An arginine stood out among the mostly nonpolar helical residues at the site studied on the target, a bacterial DNA-(apurinic or apyrimidinic site) lyase. All structures and binding effects described here were computed rather than measured.

Target sequence: MAGLGNIYVCEALWRARISPRRQAGTIKGERAERLASAVRNVIAEAIEAGGSTLRDYAGADGALGYFQHRFDAYGREGQPCRGAVAGSRCGKPIIRIVQQGRSTFHCPKCQR

Starting 72-residue minibinder: DEKKERYALFALFALAKLPGPGDEKNFRAFLKFIDAAEQGNVEEAFREFEKELGDDLDEEMKEAFEEFFDKQ

In silico complex, binder last:
């Protein structure tokens, strides 16, 4: 059964501006630094919210009730990306792809 | 720096595997590992993480750590 890990991975990759299609061996230098920072930040935010929010927003899929309005990628297919490009809001529709039997959500413009 | 690159990939892999926020102990242990590993001694940081998780750390995550770091 899929856990909350898929949601957190989607959010971390969006924050790090890394494509879920990018091969792991090409995640180097600044990308690796951004990824490590994004993972840390996603975990820290989940800890802060998990002690008080999850119980109040448990829906059919508890993960969605937990951070529903805070997601930047997960579950947002067709919605405008909230990222910034050259000082302007990106706005490209988030796309959904299937990887290893799971839905992965990302911005094709911001996540390289 | 190849060490930072391997650390970032391990951190993403571990994020996908950890229990959700309802198991706050394990998430806090992971955050502590991240902070300690960023200070420079990844192997020592992982040994402390191992102790804190105990049986909650499955073999797949142990193997992933070995794969990413033992060949340093």
């Amino acid at each position: 059964m899929a856990g909350l890990g898929n949601i957190y991975v989607c959010e971390a990759l969006w924050r790090a501006r890394i494509s879920p299609r990018r091969q792991a061996g090409t995640i180097k230098g600044e990308r690796a630094e951004r990824l490590a920072s994004a993972v840390r930040n996603v975990i820290a935010e989940a800890i802060e919210a998990g002690g008080s929010t999850l119980r109040d927003y448990a829906g059919a899929d508890g993960a969605l009730g937990y951070f529903q309005h805070r997601f930047d990628a997960y579950g947002r297919e067709g919605q405008p990306c909230r990222g910034a490009v050259a000082g302007s809001r990106c706005g490209k529709p988030i796309i959904r792809i299937v990887q290893q039997g799971r839905s992965t959500f990302h911005c094709p413009k911001c996540q390289r | 720096d190849e060490k930072k690159e391997r650390y970032a990939l391990f951190a993403l892999f571990a994020l996908a595997k950890l229990p959700g926020p309802g198991d706050e102990k394990n998430f806090r242990a992971f955050l502590k590992f991240i902070d300690a590993a960023e200070q420079g001694n990844v192997e020592e940081a992982f040994r402390e993480f191992e102790k804190e998780l105990g049986d909650d750390l499955d073999e797949e995550m142990k193997e992933a750590f070995e794969e990413f770091f033992d060949k340093q």

The binder initially met the target mainly through its first two helices. Helix 1 ran past target residues including A32, L35 and V39, while helix 2 lay across I43, I47 and that arginine, R40. Every swap below was made in the binder and compared with the best design so far.

Trial 1 made the helix 2 swap R28→L, which the calculation strongly disfavored. R28 had rested against target I47, but with leucine no reliable bound arrangement emerged. A nonpolar side chain might seem a natural partner for isoleucine, so that contact alone did not explain the loss.

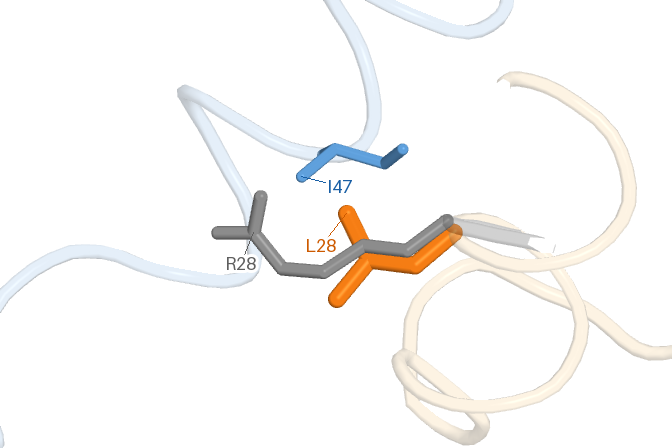
R28→L is shown near target I47, with the old side chain in gray, the new one in orange and target residues in blue. The close-ups each come from a single predicted structure, whose polar contacts are dashed; the description keeps to bonds found in a majority of the models.

I34→R, also in helix 2, gave a far poorer predicted binder in trial 2. I34 had lain against target R40, and the variant could not be placed with confidence. Repulsion between the two arginines was a plausible cause.

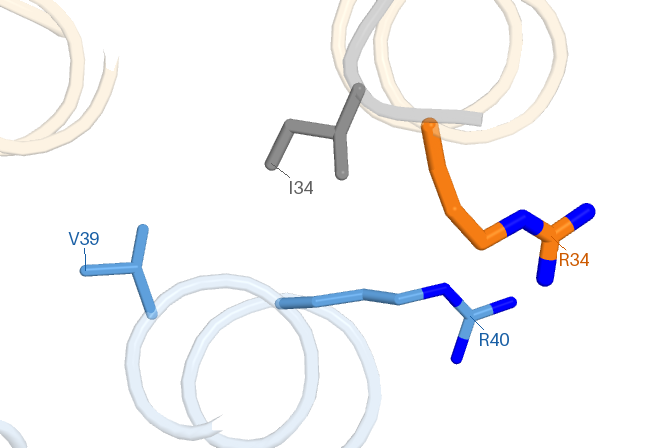
I34→R is shown near target V39 and R40, with the variant laid onto the earlier design's pose.

Trial 3 combined L15→Q in helix 1 with R28→Y and D35→R in helix 2, and scored far below the starting design, with no dependable model of the complex. Glutamine put a polar group where L15 had nestled among target Y8, V9, V39 and I43. Tyrosine replaced the arginine beside target I47, and D35→R reversed the charge that had formed a salt bridge with target R40. Any of these could have contributed.

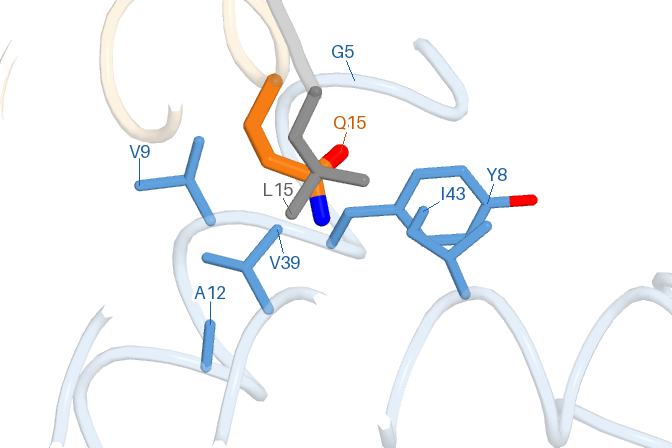
L15→Q is shown among target G5, Y8, V9, A12, V39 and I43.

In trial 4, E5→D near the start of helix 1 was predicted to boost binding. Like glutamate, aspartate touched target K28 and A32 and hydrogen-bonded to the backbone of G29. The unchanged contacts left the gain unexplained, although a shorter acid may give up less freedom in making the same bond. This variant became the best design so far.

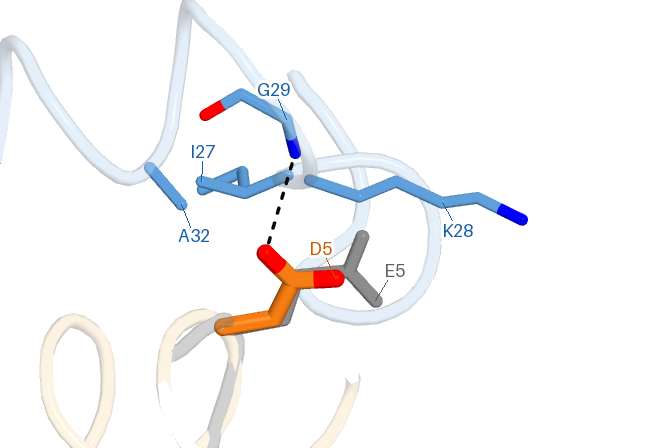
E5→D is shown beside target I27, K28, G29 and A32.

Y7→W and L9→M in helix 1, together with R28→F in helix 2, were heavily disfavored by the calculation in trial 5. The original residues had met target A36, the A24 and I27 pair, and I47, respectively. The variant's placement was too uncertain to show what the bulkier ring, the more flexible methionine or the loss of charge had done.

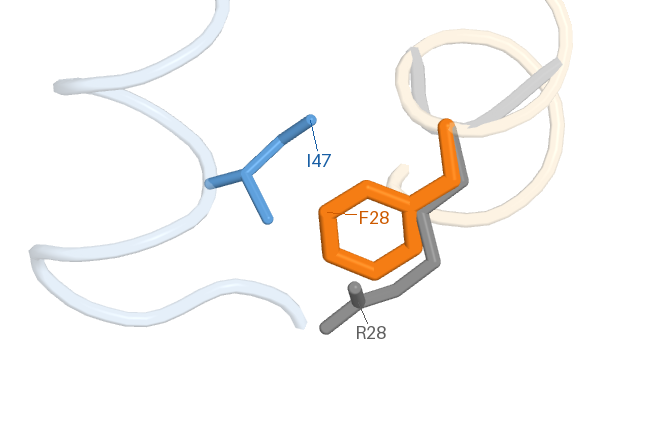
R28→F is shown near target I47, with the variant laid onto the earlier design's pose.

Trial 6 introduced A16→L in helix 1 and E24→K and F30→I in helix 2, and scored about level with the best design so far. Leucine turned a glancing contact with target G5 and V9 into a firm one. Lysine gave up the salt bridge from E24 to target R55 and only brushed I47 and G51, while the smaller I30 kept target I43 but lost V39. Among other shifts, binder E38 paired with target R40. Gains and losses may have cancelled, and none of the swaps was kept.

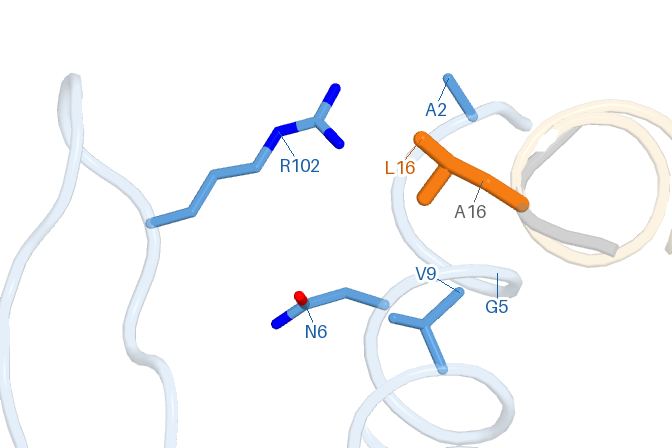
A16→L is shown near target A2, G5, N6, V9 and R102.

Trial 7 brought together Y7→F in helix 1, D23→T in a loop and E24→R in helix 2, producing a much better predicted binder. F7, lacking the tyrosine hydroxyl, retained target A36 and also lay against R40. R24 exchanged the salt bridge to target R55 for contact with I47 and G50, whereas neither D23 nor T23 engaged the target steadily. Elsewhere, binder L12 reached target L13, L31 shifted from target I47 to I43, and E38 formed a salt bridge with target R40. No single swap could be credited, and all three were carried forward with D5 as the best design so far.

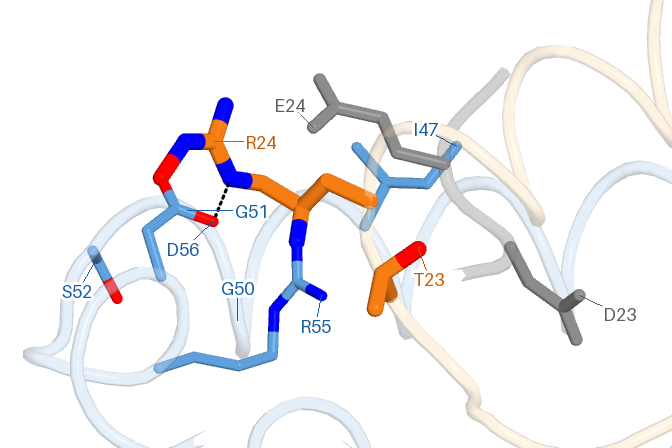
E24→R and D23→T are shown near target I47, G50, G51, S52, R55 and D56.

The helix 1 swap A16→Y was predicted to diminish binding in trial 8. Where alanine had only grazed target G5 and V9, tyrosine pressed against both, reached N6 and hydrogen-bonded to R102. However, binder F7 lost target A36 and R40, and binder A11 lost V39. The large ring may have displaced helix 1, costing more than its new contacts supplied.

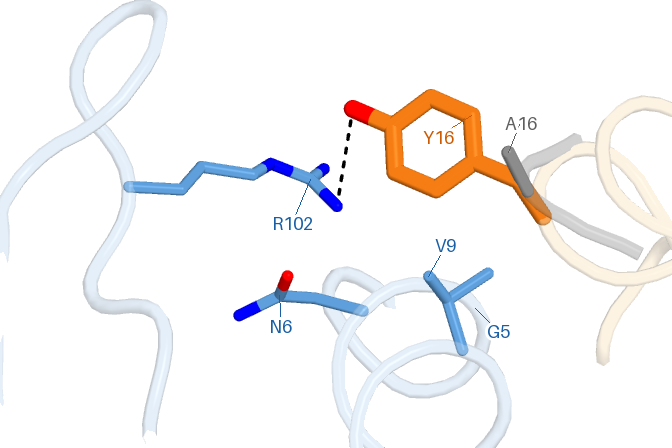
A16→Y is shown with target G5, N6, V9 and R102.

Trial 9 tested R28→F alone, and it scored far below the best design so far. The contact with target I47 gave way to an unresolved complex, as it had with leucine. This suggested that position 28 needed something beyond nonpolar bulk, perhaps arginine's charge or flexibility, and that this swap could have been enough to account for trial 5.

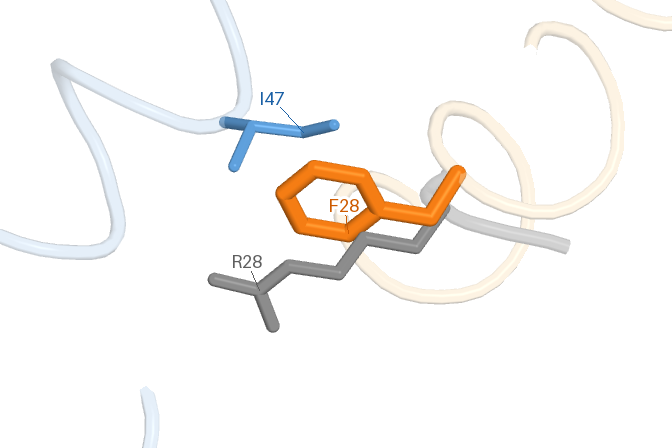
R28→F is shown beside target I47, with the variant superposed on the earlier design's pose.

With F30→P in trial 10, predicted binding diminished sharply. The phenylalanine had covered target V39 and I43, and no trustworthy pose remained without it. Proline both removed the ring and lacked the backbone NH used in helical hydrogen bonding, so it probably distorted helix 2.

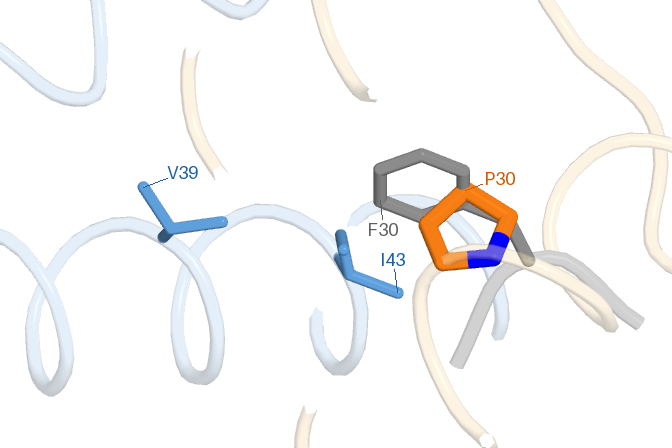
F30→P is shown opposite target V39 and I43.

L15→Y made a much poorer predicted binder in trial 11. The helix 1 leucine had fitted among target Y8, V9, V39 and I43, but the tyrosine variant found no convincing fit. This nonpolar pocket probably had little room for a larger ring or its hydroxyl, and an aversion to polar groups would also be consistent with the glutamine of trial 3.

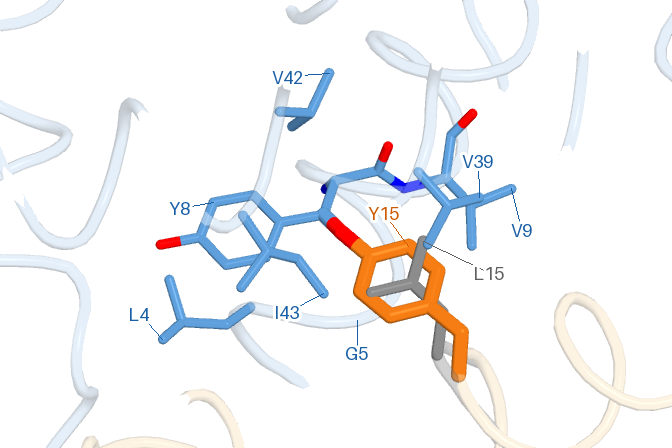
L15→Y is shown among target L4, G5, Y8, V9, V39, V42 and I43.

In trial 12, the helix 2 swap F27→I was strongly disfavored by the calculation. Isoleucine preserved contact with target Y8, I43 and I47 but no longer reached A46, and binder F7 and A11 again lost their target contacts. The broad phenyl ring seemed to fill this patch in a way that the shorter, branched chain could not.

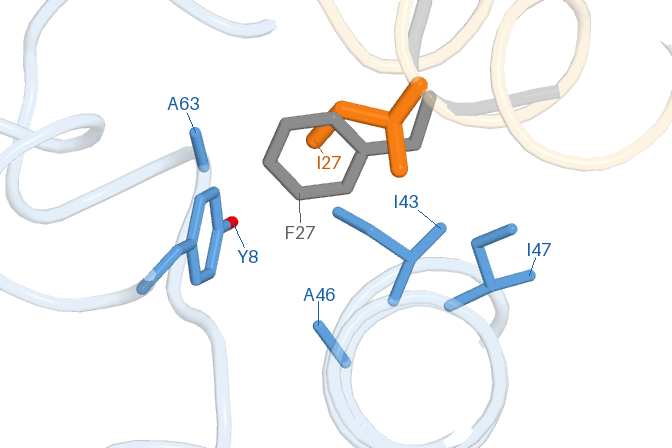
F27→I is shown with target Y8, I43, A46, I47 and A63.

R24→K, the swap in trial 13, was predicted to diminish binding greatly. Arginine had lain along target I47 and G50, whereas lysine met G51 instead, and the contacts of binder F7 and A11 disappeared. Because both side chains were positive, arginine's reach and flat guanidinium group probably mattered more than charge alone.

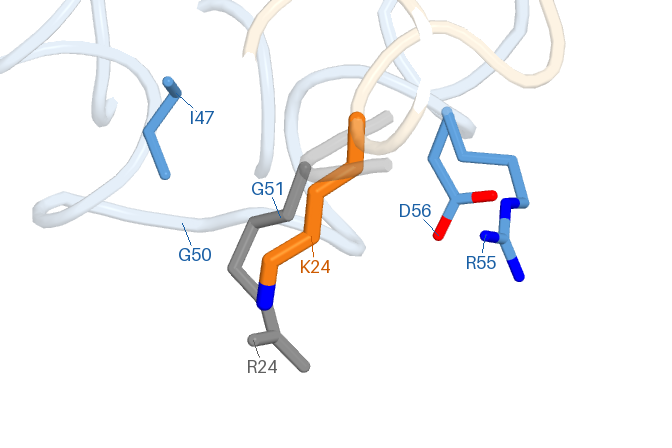
R24→K is shown near target I47, G50, G51, R55 and D56.

Trial 14 enlarged the helix 2 ring with F30→W and scored far below the best design so far. Tryptophan still touched target V39 and I43, but binder F7 lost A36 and R40, and the salt bridge from binder E60 to target R102 broke. The extra bulk may have changed how the binder sat, whereas the smaller isoleucine had been tolerated alongside other swaps in trial 6.

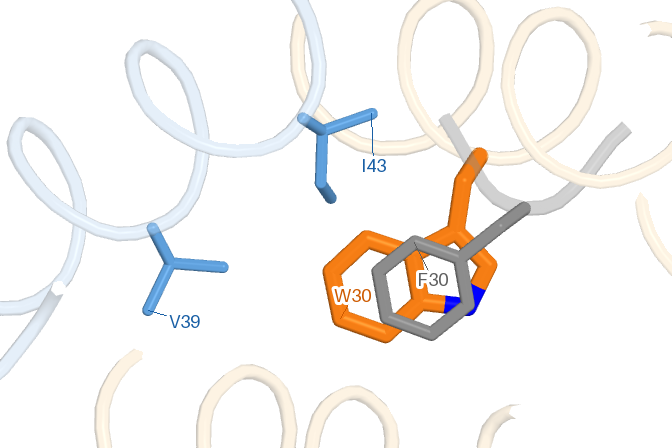
F30→W is shown against target V39 and I43.

The calculation heavily disfavored P19→M in trial 15. This proline, in the loop between helices 1 and 2, had made only marginal contact with target L4, yet its replacement left the binding mode uncertain. Such slight contact did not explain the result, though proline's rigidity may have helped position the two helices.

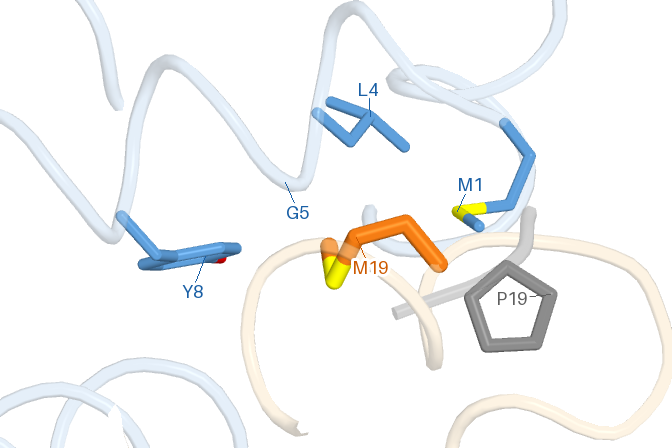
P19→M is shown near target M1, L4, G5 and Y8.

In trial 16, L9→R in helix 1 yielded a poorer predicted binder. Arginine kept leucine's contacts with target A24 and I27 and added a hydrogen bond to the I27 backbone, but binder F7 and A11 lost their hold. As with A16→Y, a new hydrogen bond apparently failed to offset the contacts lost along the helix.

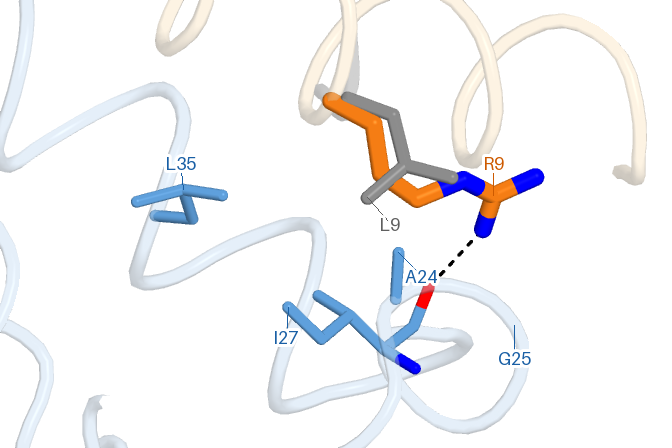
L9→R is shown beside target A24, G25, I27 and L35.

Trial 17 combined F7→N in helix 1, L18→F in the following loop and L31→F in helix 2, and scored far below the best design so far. The small, polar N7 abandoned target A36 and R40, and F18 lost leucine's faint contacts with target L4, G5, Y8 and I43. F31 retained target R40 and I43 but not A44. Binder F30 also left target V39, and the bridge from E60 to target R102 was lost. The individual effects could not be separated.

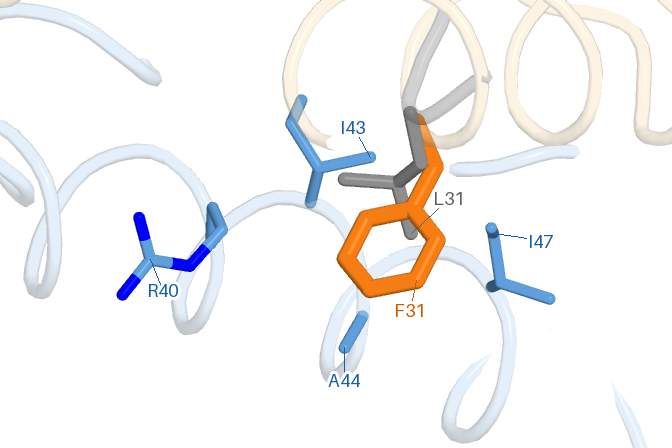
L31→F is shown with target R40, I43, A44 and I47.

The best design overall came from trial 7 and carried E5→D, Y7→F, D23→T and E24→R. It was a far better predicted binder than the starting design, with a confidently modelled interface.

Final sequence: DEKKDRFALFALFALAKLPGPGTRKNFRAFLKFIDAAEQGNVEEAFREFEKELGDDLDEEMKEAFEEFFDKQ

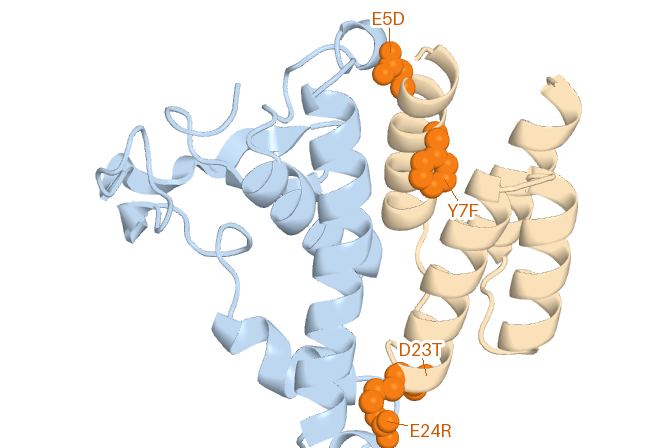
The final complex is shown with the target in pale blue, the binder in pale orange and the side chains that differ from the start as orange spheres.

Taken together, the predictions favored closely fitted nonpolar side chains over the target's Y8, V9, V39, I43 and I47: leucine at binder position 15 and phenylalanine at 27 and 30, supported by A8, L9, A11, L12 and L31. Around target R40, the preferred design placed nonpolar F7 and I34 beside the acids D35 and E38, with a further acid, E60, paired to target R102. The calculation preferred aspartate to glutamate at binder position 5, by the target's G29 backbone, and arginine to lysine at 24. It also favored keeping R28 and the loop residue P19, for reasons the contacts left open.

The predictions argued against a positive charge facing target R40, proline within helix 2, larger aromatic rings at binder positions 15, 16 and 30, and nonpolar replacements for R28. Added hydrogen bonds at positions 9 and 16 were not worthwhile when they came at the expense of the contacts made by F7 and A11.